# Mutating a nanobody against a DUF4440 protein

An aspartate, a charged residue in largely greasy company, sits among tryptophans and isoleucines at this site on a DUF4440 domain-containing protein from Eubacteriales Family XII (Incertae Sedis). The target sequence may be just one domain of that protein. Every structure and binding effect described here comes from computation, not measurement.

Target: MERSLDQIRKDIDKGNAKWIQAWKNQDSVALSNAFHPNGAILTDGGAMMHGRKEIAEGIGQTMKRIGRAVFTIETIDVYHVDGDIYEKGKYTLTTEHTEDSSGNFVVVWKYGEDGELYFYRDIGI

Starting nanobody: QVQLQESGGGLVQAGGSLRLSCAVSGITISKAALYWYRQAPGKQRELVAIIRSGDRTNYADSAKGRFTISRDNTKNTVYLQMDNLKPEDTAVYYCNAKEYYFRYWGQGTQVTVSS

Modelled complex:
């Protein structure tokens, strides 16, 4: 079933809202559930957290280190290629224990079997 | 608690060498990108060197050929070897680590190069 770009954009906004809320709540399980069951986070050092269990554990440790984190997200471009959805955007970040930051991001989204849109690959550039 | 602790700064004569160290705790440096920055009085903080996964490195033009970034993952420590130092290298040097979206800064170490 094909979805329009408008529907995809609304689904991205919903997923980004789950991401933002999970960081604000320091809820690593909620964060991991925003990812596809086969989703992954790749870091600048090349390490990868693959699947919800690894994401919840790794991000849980991160949340303890940084404290409460507030992201803002601005979607710039959305591309749909072979069933995968690419989002390019900008973020801002404020945390309790680290310096504020901002930057660009690229993430891959994928629809799950339940019809909901999930983070599939988050590169963290 | 993540801590980045720089050391090895000090006063050195022009043409001399210093080796800066940055001991990192609370994160594993093999999973992060590591940076050296510097800030001279009245100037903006500027990038000096980067080391990424696979020990891939990049240098600012002002540092190429004179400075070398390296790391020892077993000691969780990153280094900056500075050779042929010049008075214009006088600055506070900062270690920085980036893991995922999060950046961690050290407190800085003063390097002073006298003529």
């Amino acid at each position: 079933m094909e979805r329009s770009l408008d529907q995809i954009r609304k689904d991205i906004d919903k997923g980004n809202a789950k991401w933002i809320q999970a960081w604000k709540n320091q809820d690593s399980v909620a964060l991991s559930n925003a990812f596809h069951p086969n989703g992954a986070i790749l870091t600048d050092g090349g390490a990868m957290m693959h699947g919800r269990k690894e994401i919840a554990e790794g991000i849980g440790q991160t949340m303890k280190r940084i404290g409460r984190a507030v992201f803002t997200i601005e979607t710039i471009d959305v591309y749909h290629v072979d069933g995968d959805i690419y989002e390019k955007g900008k973020y801002t970040l404020t945390t309790e224990h680290t310096e504020d930051s901002s930057g660009n991001f690229v993430v891959v989204w994928k629809y799950g079997e339940d019809g909901e849109l999930y983070f599939y690959r988050d590169i963290g550039i | 608690q993540v801590q980045l602790q720089e050391s090895g700064g000090g006063l050195v004569q022009a043409g001399g060498s210093l080796r800066l160290s940055c001991a990192v705790s609370g994160i594993t440096i093999s999973k992060a990108a590591l940076y050296w920055y510097r800030q001279a009085p009245g100037k903006q903080r500027e990038l000096v060197a980067i080391i990424r996964s696979g020990d891939r490195t990049n240098y600012a033009d002002s540092a190429k050929g004179r400075f070398t970034i390296s790391r020892d993952n077993t000691k969780n420590t990153v280094y900056l070897q500075m050779d042929n130092l010049k008075p214009e290298d006088t600055a506070v040097y900062y270690c920085n680590a980036k893991e995922y979206y999060f950046r961690y800064w050290g407190q800085g170490t003063q390097v002073t190069v006298s003529s």

Residues are numbered sequentially along each chain, not by an antibody scheme. The aspartate is the target's Asp122, and the nanobody's CDR3 loop lays Tyr100, Tyr101 and Phe102 into the surface around it. Each step mutates the running best, initially this starting nanobody, and is compared with it.

## Y100F, Y101Q, R103L

The binder's Tyr100 and Tyr101 both touch the target's Trp19 and hydrogen-bond to its Asp122, while binder Arg103 grazes target Thr98. What happens when they become phenylalanine, glutamine and leucine?

Predicted binding is sharply reduced, and no reliable placement is found. Removing one tyrosine's hydroxyl and the other's ring probably costs both hydrogen bonding and packing.

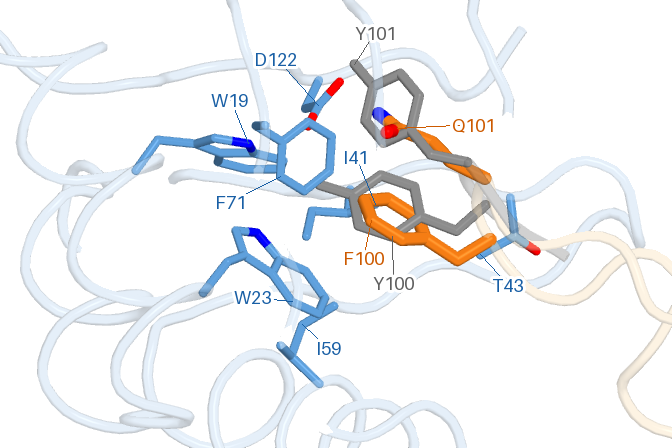
Y100F and Y101Q near target Trp19, Phe71 and Asp122, with old side chains gray, new ones orange and target residues blue. Throughout, dashed lines are the polar contacts of just the one model drawn; some don't hold up in repeat predictions, and the text doesn't count them.

## G26A, S53G

In the binder, CDR1's Gly26 brushes target Arg65 and CDR2's Ser53 rests on target Gly45. How do alanine and glycine fare in their places?

The modelled interface improves, and this becomes the running best. Gly53 forms a backbone-to-backbone hydrogen bond with target Asp44, perhaps because glycine lets the loop draw closer. The gain comes despite binder Lys31 losing its bond to target Thr43, and binder Lys98 its salt bridge to Asp44.

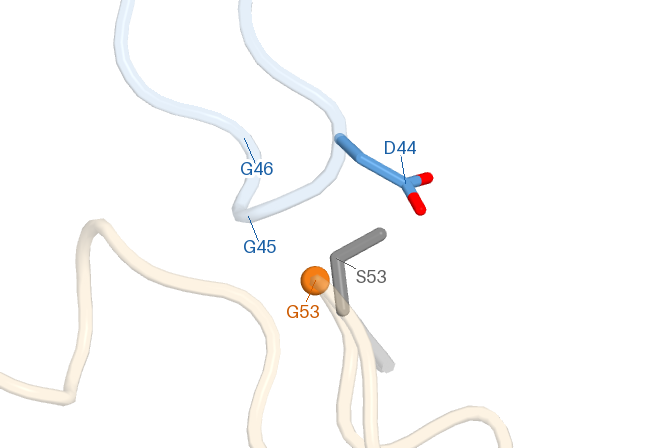
S53G beside target Asp44, Gly45 and Gly46.

## A26S, A32I, Y100S

Binder Ala26 and Ala32 skim target Arg65 and Gly45, whereas Tyr100 lies against the target's Trp23, Ile41 and Ile59 and bonds to Asp122. What follows from serines at 26 and 100 and isoleucine at 32?

The design is less likely to bind, by the model. The CDR1 contacts stay marginal, and Ser100 has no lasting partner, probably being too short to fill the tyrosine's space.

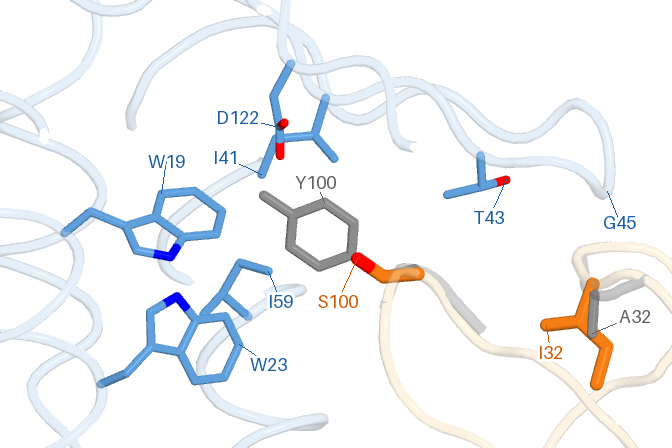
Y100S and A32I with target Trp23, Ile41, Gly45, Ile59 and Asp122.

## K31G, R103G

The binder's Lys31 leans on target Ala47, and its Arg103 lightly meets target Thr98 and Glu99. What if both become glycine?

Predicted binding is reduced. Gly31 makes a backbone hydrogen bond to target Thr43 but gives up Ala47, and binder Tyr104 leaves target Ile66. Lost packing or looser loops could be responsible.

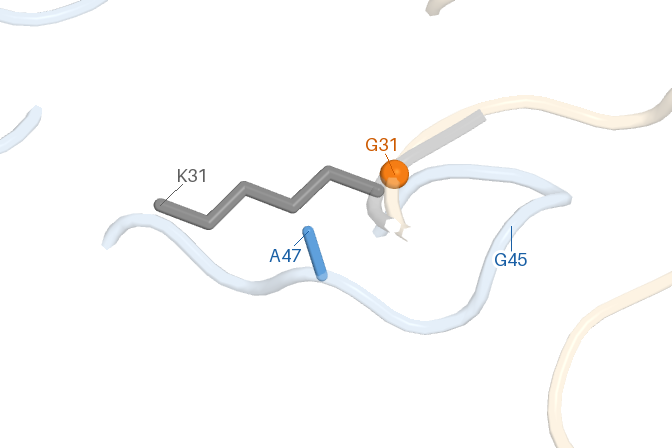
K31G near target Gly45 and Ala47.

## I27V, A32L, R103G

Binder Ile27 sits against target Arg65, while Ala32 and Arg103 only graze the target. What do valine, leucine and glycine do here?

They improve the modelled interface, and all are carried forward. Their own contacts hardly change, but binder Glu99 now touches and hydrogen-bonds to target Thr62, which may offset some packing lost by the CDR3 tyrosines. Since R103G also appears in the previous step, it alone does not ensure a gain.

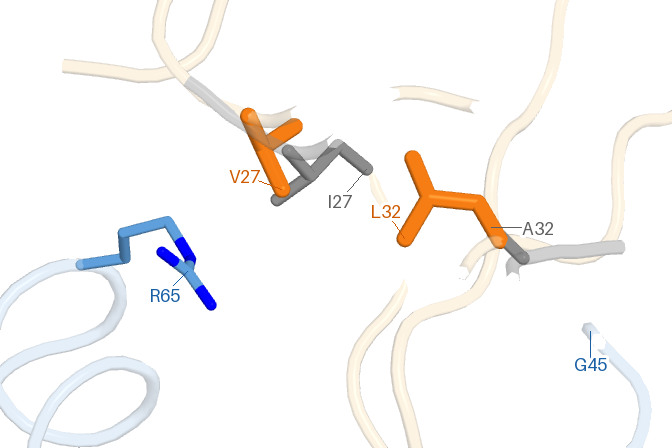
I27V and A32L with target Arg65 and Gly45.

## A26G, K31R, G103R

Binder Lys31 touches target Ala47, with Ala26 and Gly103 at the fringe of the interface. What comes of arginine at 31, with 26 and 103 returned to their starting residues?

Predicted binding is essentially unchanged, so the running best stays. Arg31 keeps the Ala47 contact, suggesting that either long, positive side chain serves. The CDR3 tyrosines regain contacts with target Gly124 and Ile66, to no evident benefit.

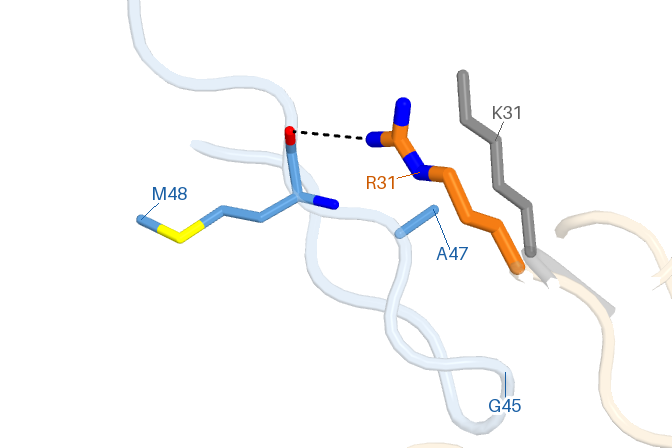
K31R beside target Gly45, Ala47 and Met48.

## N96Y, Y101S, G103Y

The binder's Tyr101 nestles against target Trp19, Phe71 and Tyr91 and bonds to Asp122; its Asn96 and Gly103 make little or no contact. What if 101 becomes serine and the other two become tyrosine?

The modelled interface deteriorates badly. Ser101 bonds to the target's Tyr91 and Ser101 but loses Trp19, Phe71 and Asp122. Tyr103 reaches target Ser101 and Tyr96 finds no steady partner, so rings elsewhere apparently cannot replace the one among the target's aromatics.

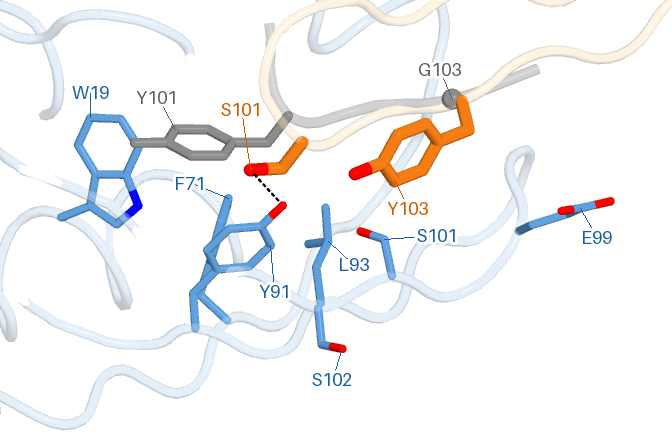
Y101S and G103Y with target Trp19, Phe71, Tyr91 and Ser101.

## K98F, Y100I

Binder Lys98 now just brushes target Tyr91, while Tyr100 reaches from the target's tryptophans to Asp122. How does the hydrophobic pairing of phenylalanine and isoleucine do?

It is far less likely to bind, by the model, which cannot settle on an arrangement. Isoleucine offers neither a flat ring nor a hydroxyl, though losing the lysine's charge may also matter.

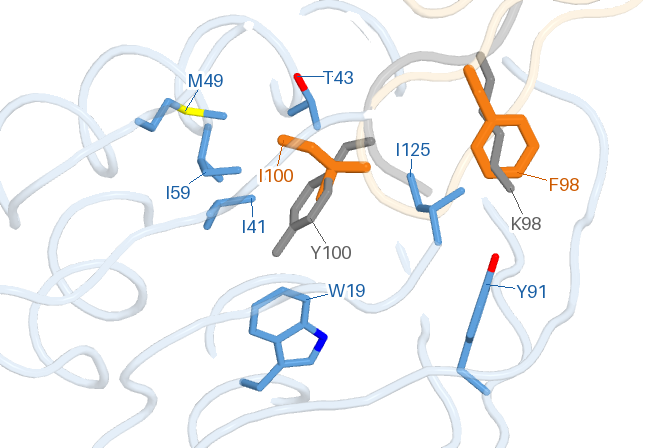
Y100I and K98F near target Trp19, Ile41, Ile59 and Tyr91.

## A26G, R52K, G54F

In the binder's CDR2, Arg52 forms a salt bridge with target Asp44 and Gly54 has no steady contact; Ala26 skims target Arg65. What is the effect of lysine at 52, phenylalanine at 54 and glycine at 26?

Predicted binding is improved, giving a new running best. Lys52 hydrogen-bonds to the backbone of target Ile125, binder Lys98 resumes its salt bridge with Asp44, and Tyr100 adds target Thr43. This exchange of partners may explain the gain, though no mutation is isolated and Phe54 stays clear of the target.

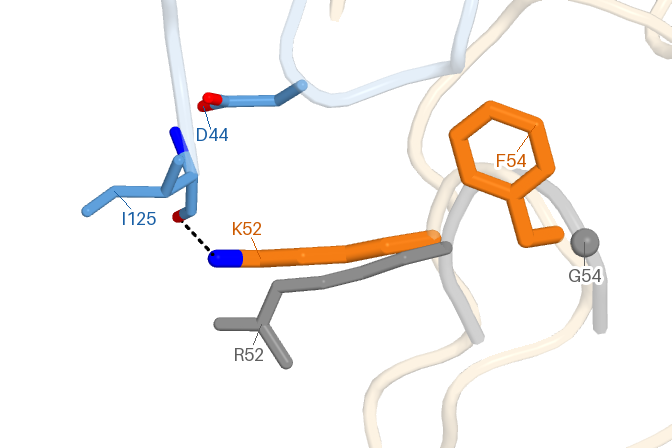
R52K and G54F with target Asp44 and Ile125.

## S30E, A33L, Y101F

Binder Ser30 grazes target Gly45, Ala33 rests on target Asp44, and Tyr101 bonds to Asp122. What changes with glutamate, leucine and phenylalanine?

The modelled interface deteriorates. Phe101 keeps its aromatic neighbours but has no hydroxyl for Asp122. Leu33 spreads onto Gly45, and the hydrogen bonds of binder Lys52 and Gly53 disappear, so crowding is another possible cause.

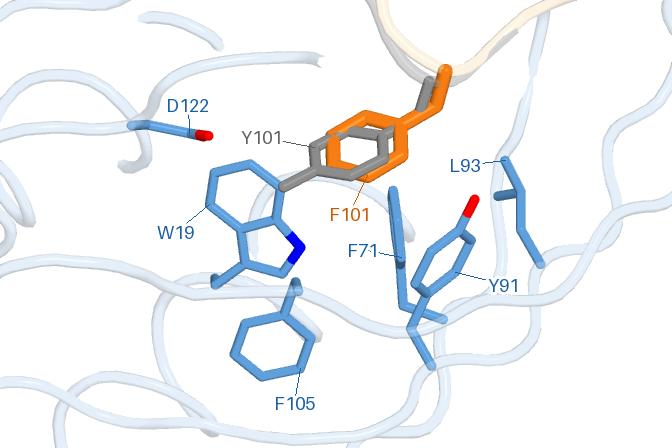
Y101F among target Trp19, Phe71, Tyr91 and Asp122.

## V27Q, A33T, K52Y

The binder's Val27 and Ala33 touch target Arg65 and Asp44, and its Lys52 bonds to target Ile125. Where do glutamine, threonine and tyrosine lead?

Predicted binding is greatly reduced. Gln27 hardly reaches Arg65, Tyr52 holds no contact, and although Thr33 stays on Asp44, binder Gly53 loses its bond there. The grip seems to loosen on both sides of CDR3.

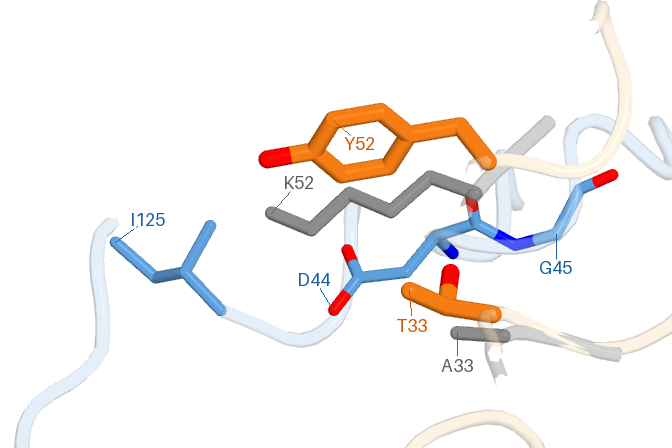
A33T and K52Y near target Asp44, Gly45 and Ile125.

## V27D, L32F, F102W

Binder Phe102 is surrounded by the target's Trp23, Thr62, Ile66, Phe71, Leu93 and Thr95, while Val27 meets Arg65 and Leu32 skims Gly45. What about aspartate at 27 and larger rings at 32 and 102?

By the model, this design is much less likely to bind, and its position is uncertain. Tryptophan may overfill the phenylalanine's pocket, or the CDR1 mutations may distort their loop.

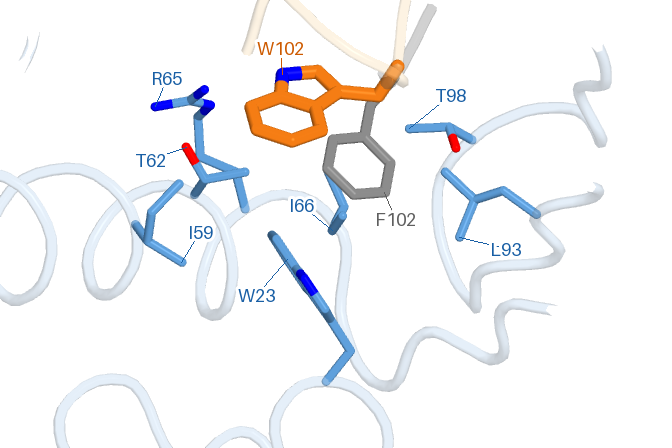
F102W with target Trp23, Thr62, Ile66 and Leu93.

## G26E, A33S, Y100V

Binder Gly26 lies near target Arg65, Ala33 on target Asp44, and Tyr100 in the pocket beside Asp122. How are glutamate, serine and valine received?

The modelled interface deteriorates severely, leaving no trustworthy complex. Valine is the likeliest cause, as it would leave much of the pocket empty and cannot bond to Asp122 with its side chain.

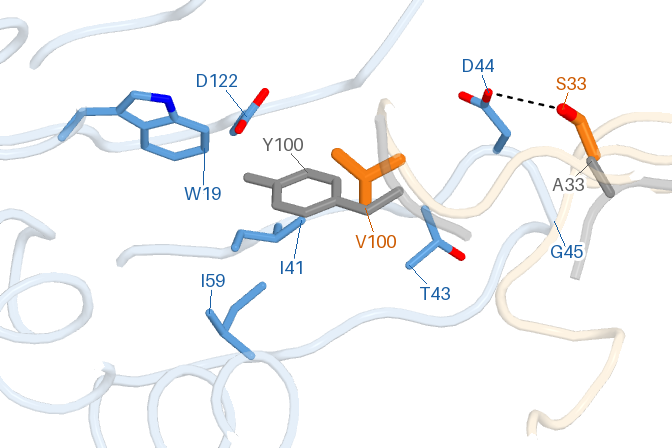
Y100V and A33S near target Trp19, Ile41, Asp44 and Asp122.

## V27I, A33P

The binder's Val27 contacts target Arg65, and its Ala33 target Asp44. What happens with the original isoleucine at 27 and proline at 33?

Predicted binding is reduced. Ile27 keeps Arg65, while Pro33 extends to target Gly45. Binder Lys52 swaps Ile125 for a salt bridge with Asp44, and Gly53 and Lys98 lose their links to Asp44, suggesting that proline unsettles this polar network.

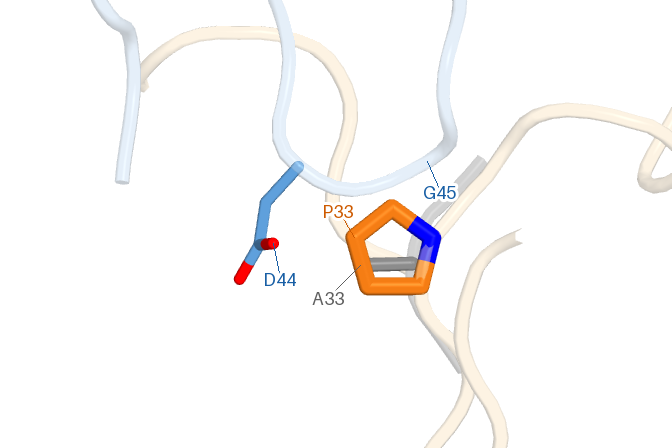
A33P beside target Asp44 and Gly45.

## L32P, A33Y, K52R

Binder Leu32 and Ala33 face the target's Asp44–Gly45 loop, and Lys52 bonds to target Ile125. What results from proline, tyrosine and arginine?

A steep fall in predicted binding follows, with no dependable docking. Arginine occupies 52 in earlier running bests, so suspicion falls more on tyrosine's bulk or proline's rigidity.

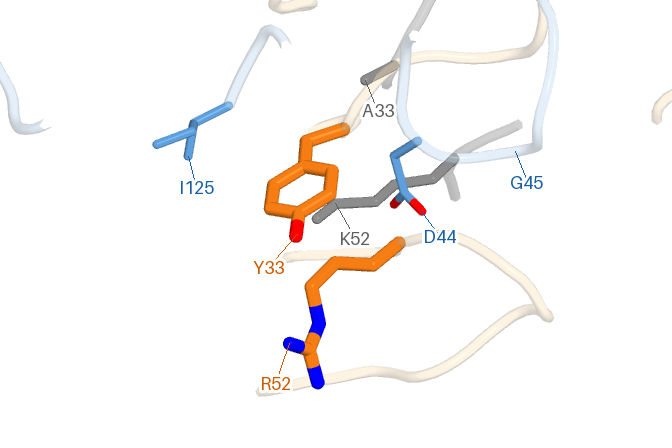
A33Y and K52R with target Asp44, Gly45 and Ile125.

## Y35N, E99D, Y100A

Binder Glu99 bonds to target Thr62 and forms a salt bridge with Arg65, Tyr100 fills its pocket, and Tyr35 brushes target Asp44. What if all three are shortened?

The nanobody becomes far less likely to bind, by the model, and cannot be placed with confidence. Alanine would vacate the pocket, and aspartate may fall short of glutamate's partners.

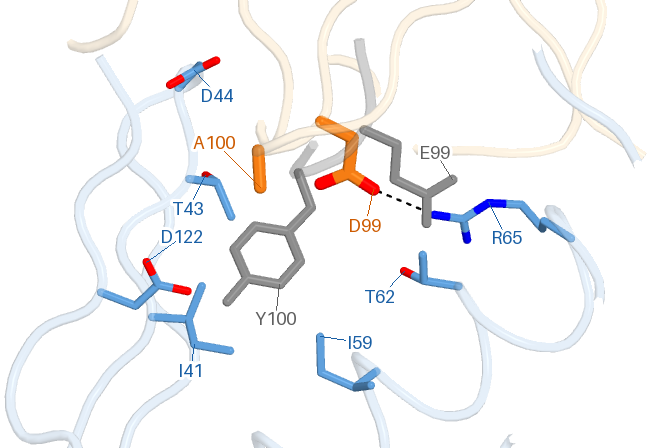
Y100A and E99D near target Ile41, Thr62, Arg65 and Asp122.

## Y100H, G103V

The binder's Tyr100 combines hydrophobic packing with its Asp122 bond, and Gly103 skims target Thr98 and Glu99. How do histidine and valine compare?

The modelled interface deteriorates greatly. His100 still bonds to Asp122 but loses the target's Trp19, Trp23, Ile41 and Ile59, so the hydrogen bond alone appears insufficient. Val103 stays peripheral, while binder Lys31 ends up near the like-charged target Arg65.

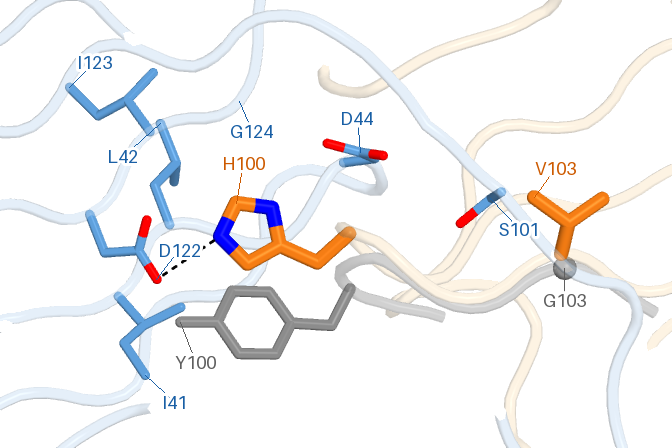
Y100H and G103V with target Ile41, Ser101, Asp122 and Ile123.

## L32P, F102M

Binder Leu32 grazes target Gly45, and Phe102 spans the pocket from target Trp23 to Leu93. What do proline and methionine bring?

Predicted binding is reduced. Met102 retains only Leu93, suggesting that a flexible chain fills this space less well than a ring. CDR1 also rearranges: binder Thr28 gains bonds to target Thr62 and Arg65, while Val27 and Lys31 lose their contacts.

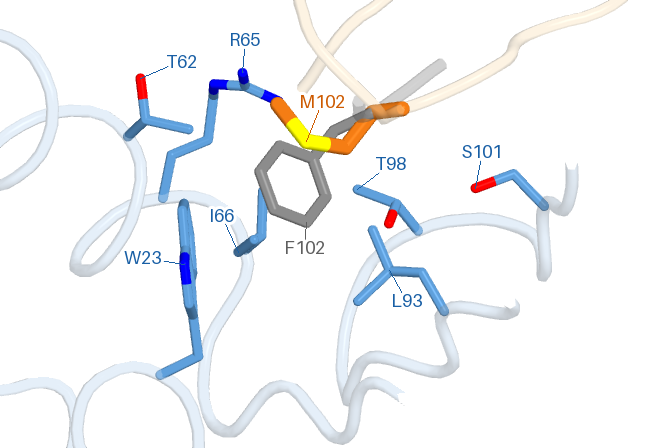
F102M among target Trp23, Thr62, Ile66 and Leu93.

## G26Y, G53L, Y104R

Binder Gly26 skims target Arg65, Gly53 bonds to the backbone of target Asp44, and Tyr104 covers target Ile66 and Thr98. What is the result of tyrosine, leucine and arginine here?

The design is much less likely to bind, by the model. Leu53's backbone bond shifts to target Gly45, binder Lys52 loses Ile125, and Arg104 keeps Thr98 but not Ile66. A displaced CDR2 and lost hydrophobic contact may both contribute.

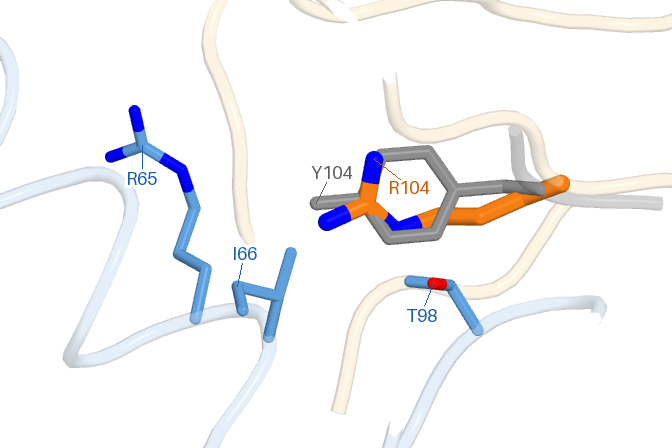
Y104R near target Arg65, Ile66 and Thr98.

## What the target wants from a binder

The best design overall comes from the A26G, R52K, G54F step. It differs from the start by I27V, A32L, R52K, S53G, G54F and R103G, with greatly improved predicted binding and a confidently modelled interface.

Final nanobody: QVQLQESGGGLVQAGGSLRLSCAVSGVTISKLALYWYRQAPGKQRELVAIIKGFDRTNYADSAKGRFTISRDNTKNTVYLQMDNLKPEDTAVYYCNAKEYYFGYWGQGTQVTVSS

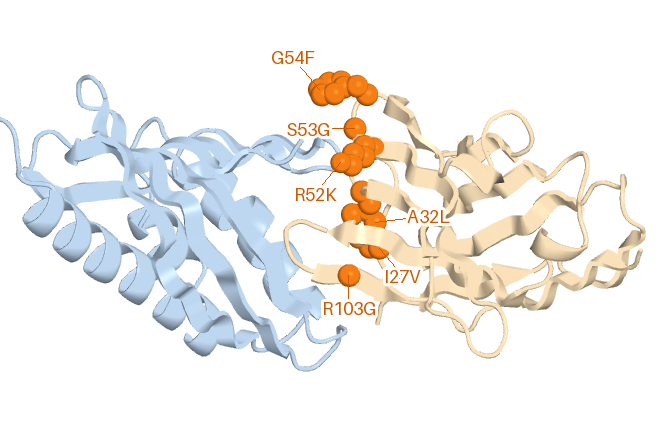
The whole final complex, with the target pale blue, the binder pale orange and side chains that differ from the start as orange spheres.

The predictions favor an aromatic core in the binder's CDR3: tyrosines at 100 and 101, which fit against the target's hydrophobic residues and both bond to Asp122, and phenylalanine at 102, between target Trp23, Ile66 and Leu93. Every design that alters this core fares worse, though always with other mutations present.

Around it, they favor binder Glu99 facing target Thr62 and Arg65, a small hydrophobic residue at 27 against Arg65, and Tyr104 over target Ile66. On the other side, the preferred binder residues are Ala33, Gly53 and Lys98 at target Asp44, Lys52 reaching target Ile125, and lysine or arginine at 31. They disfavor shrinking the core rings, dropping the tyrosine hydroxyls, or enlarging binder positions 33, 53 and 102.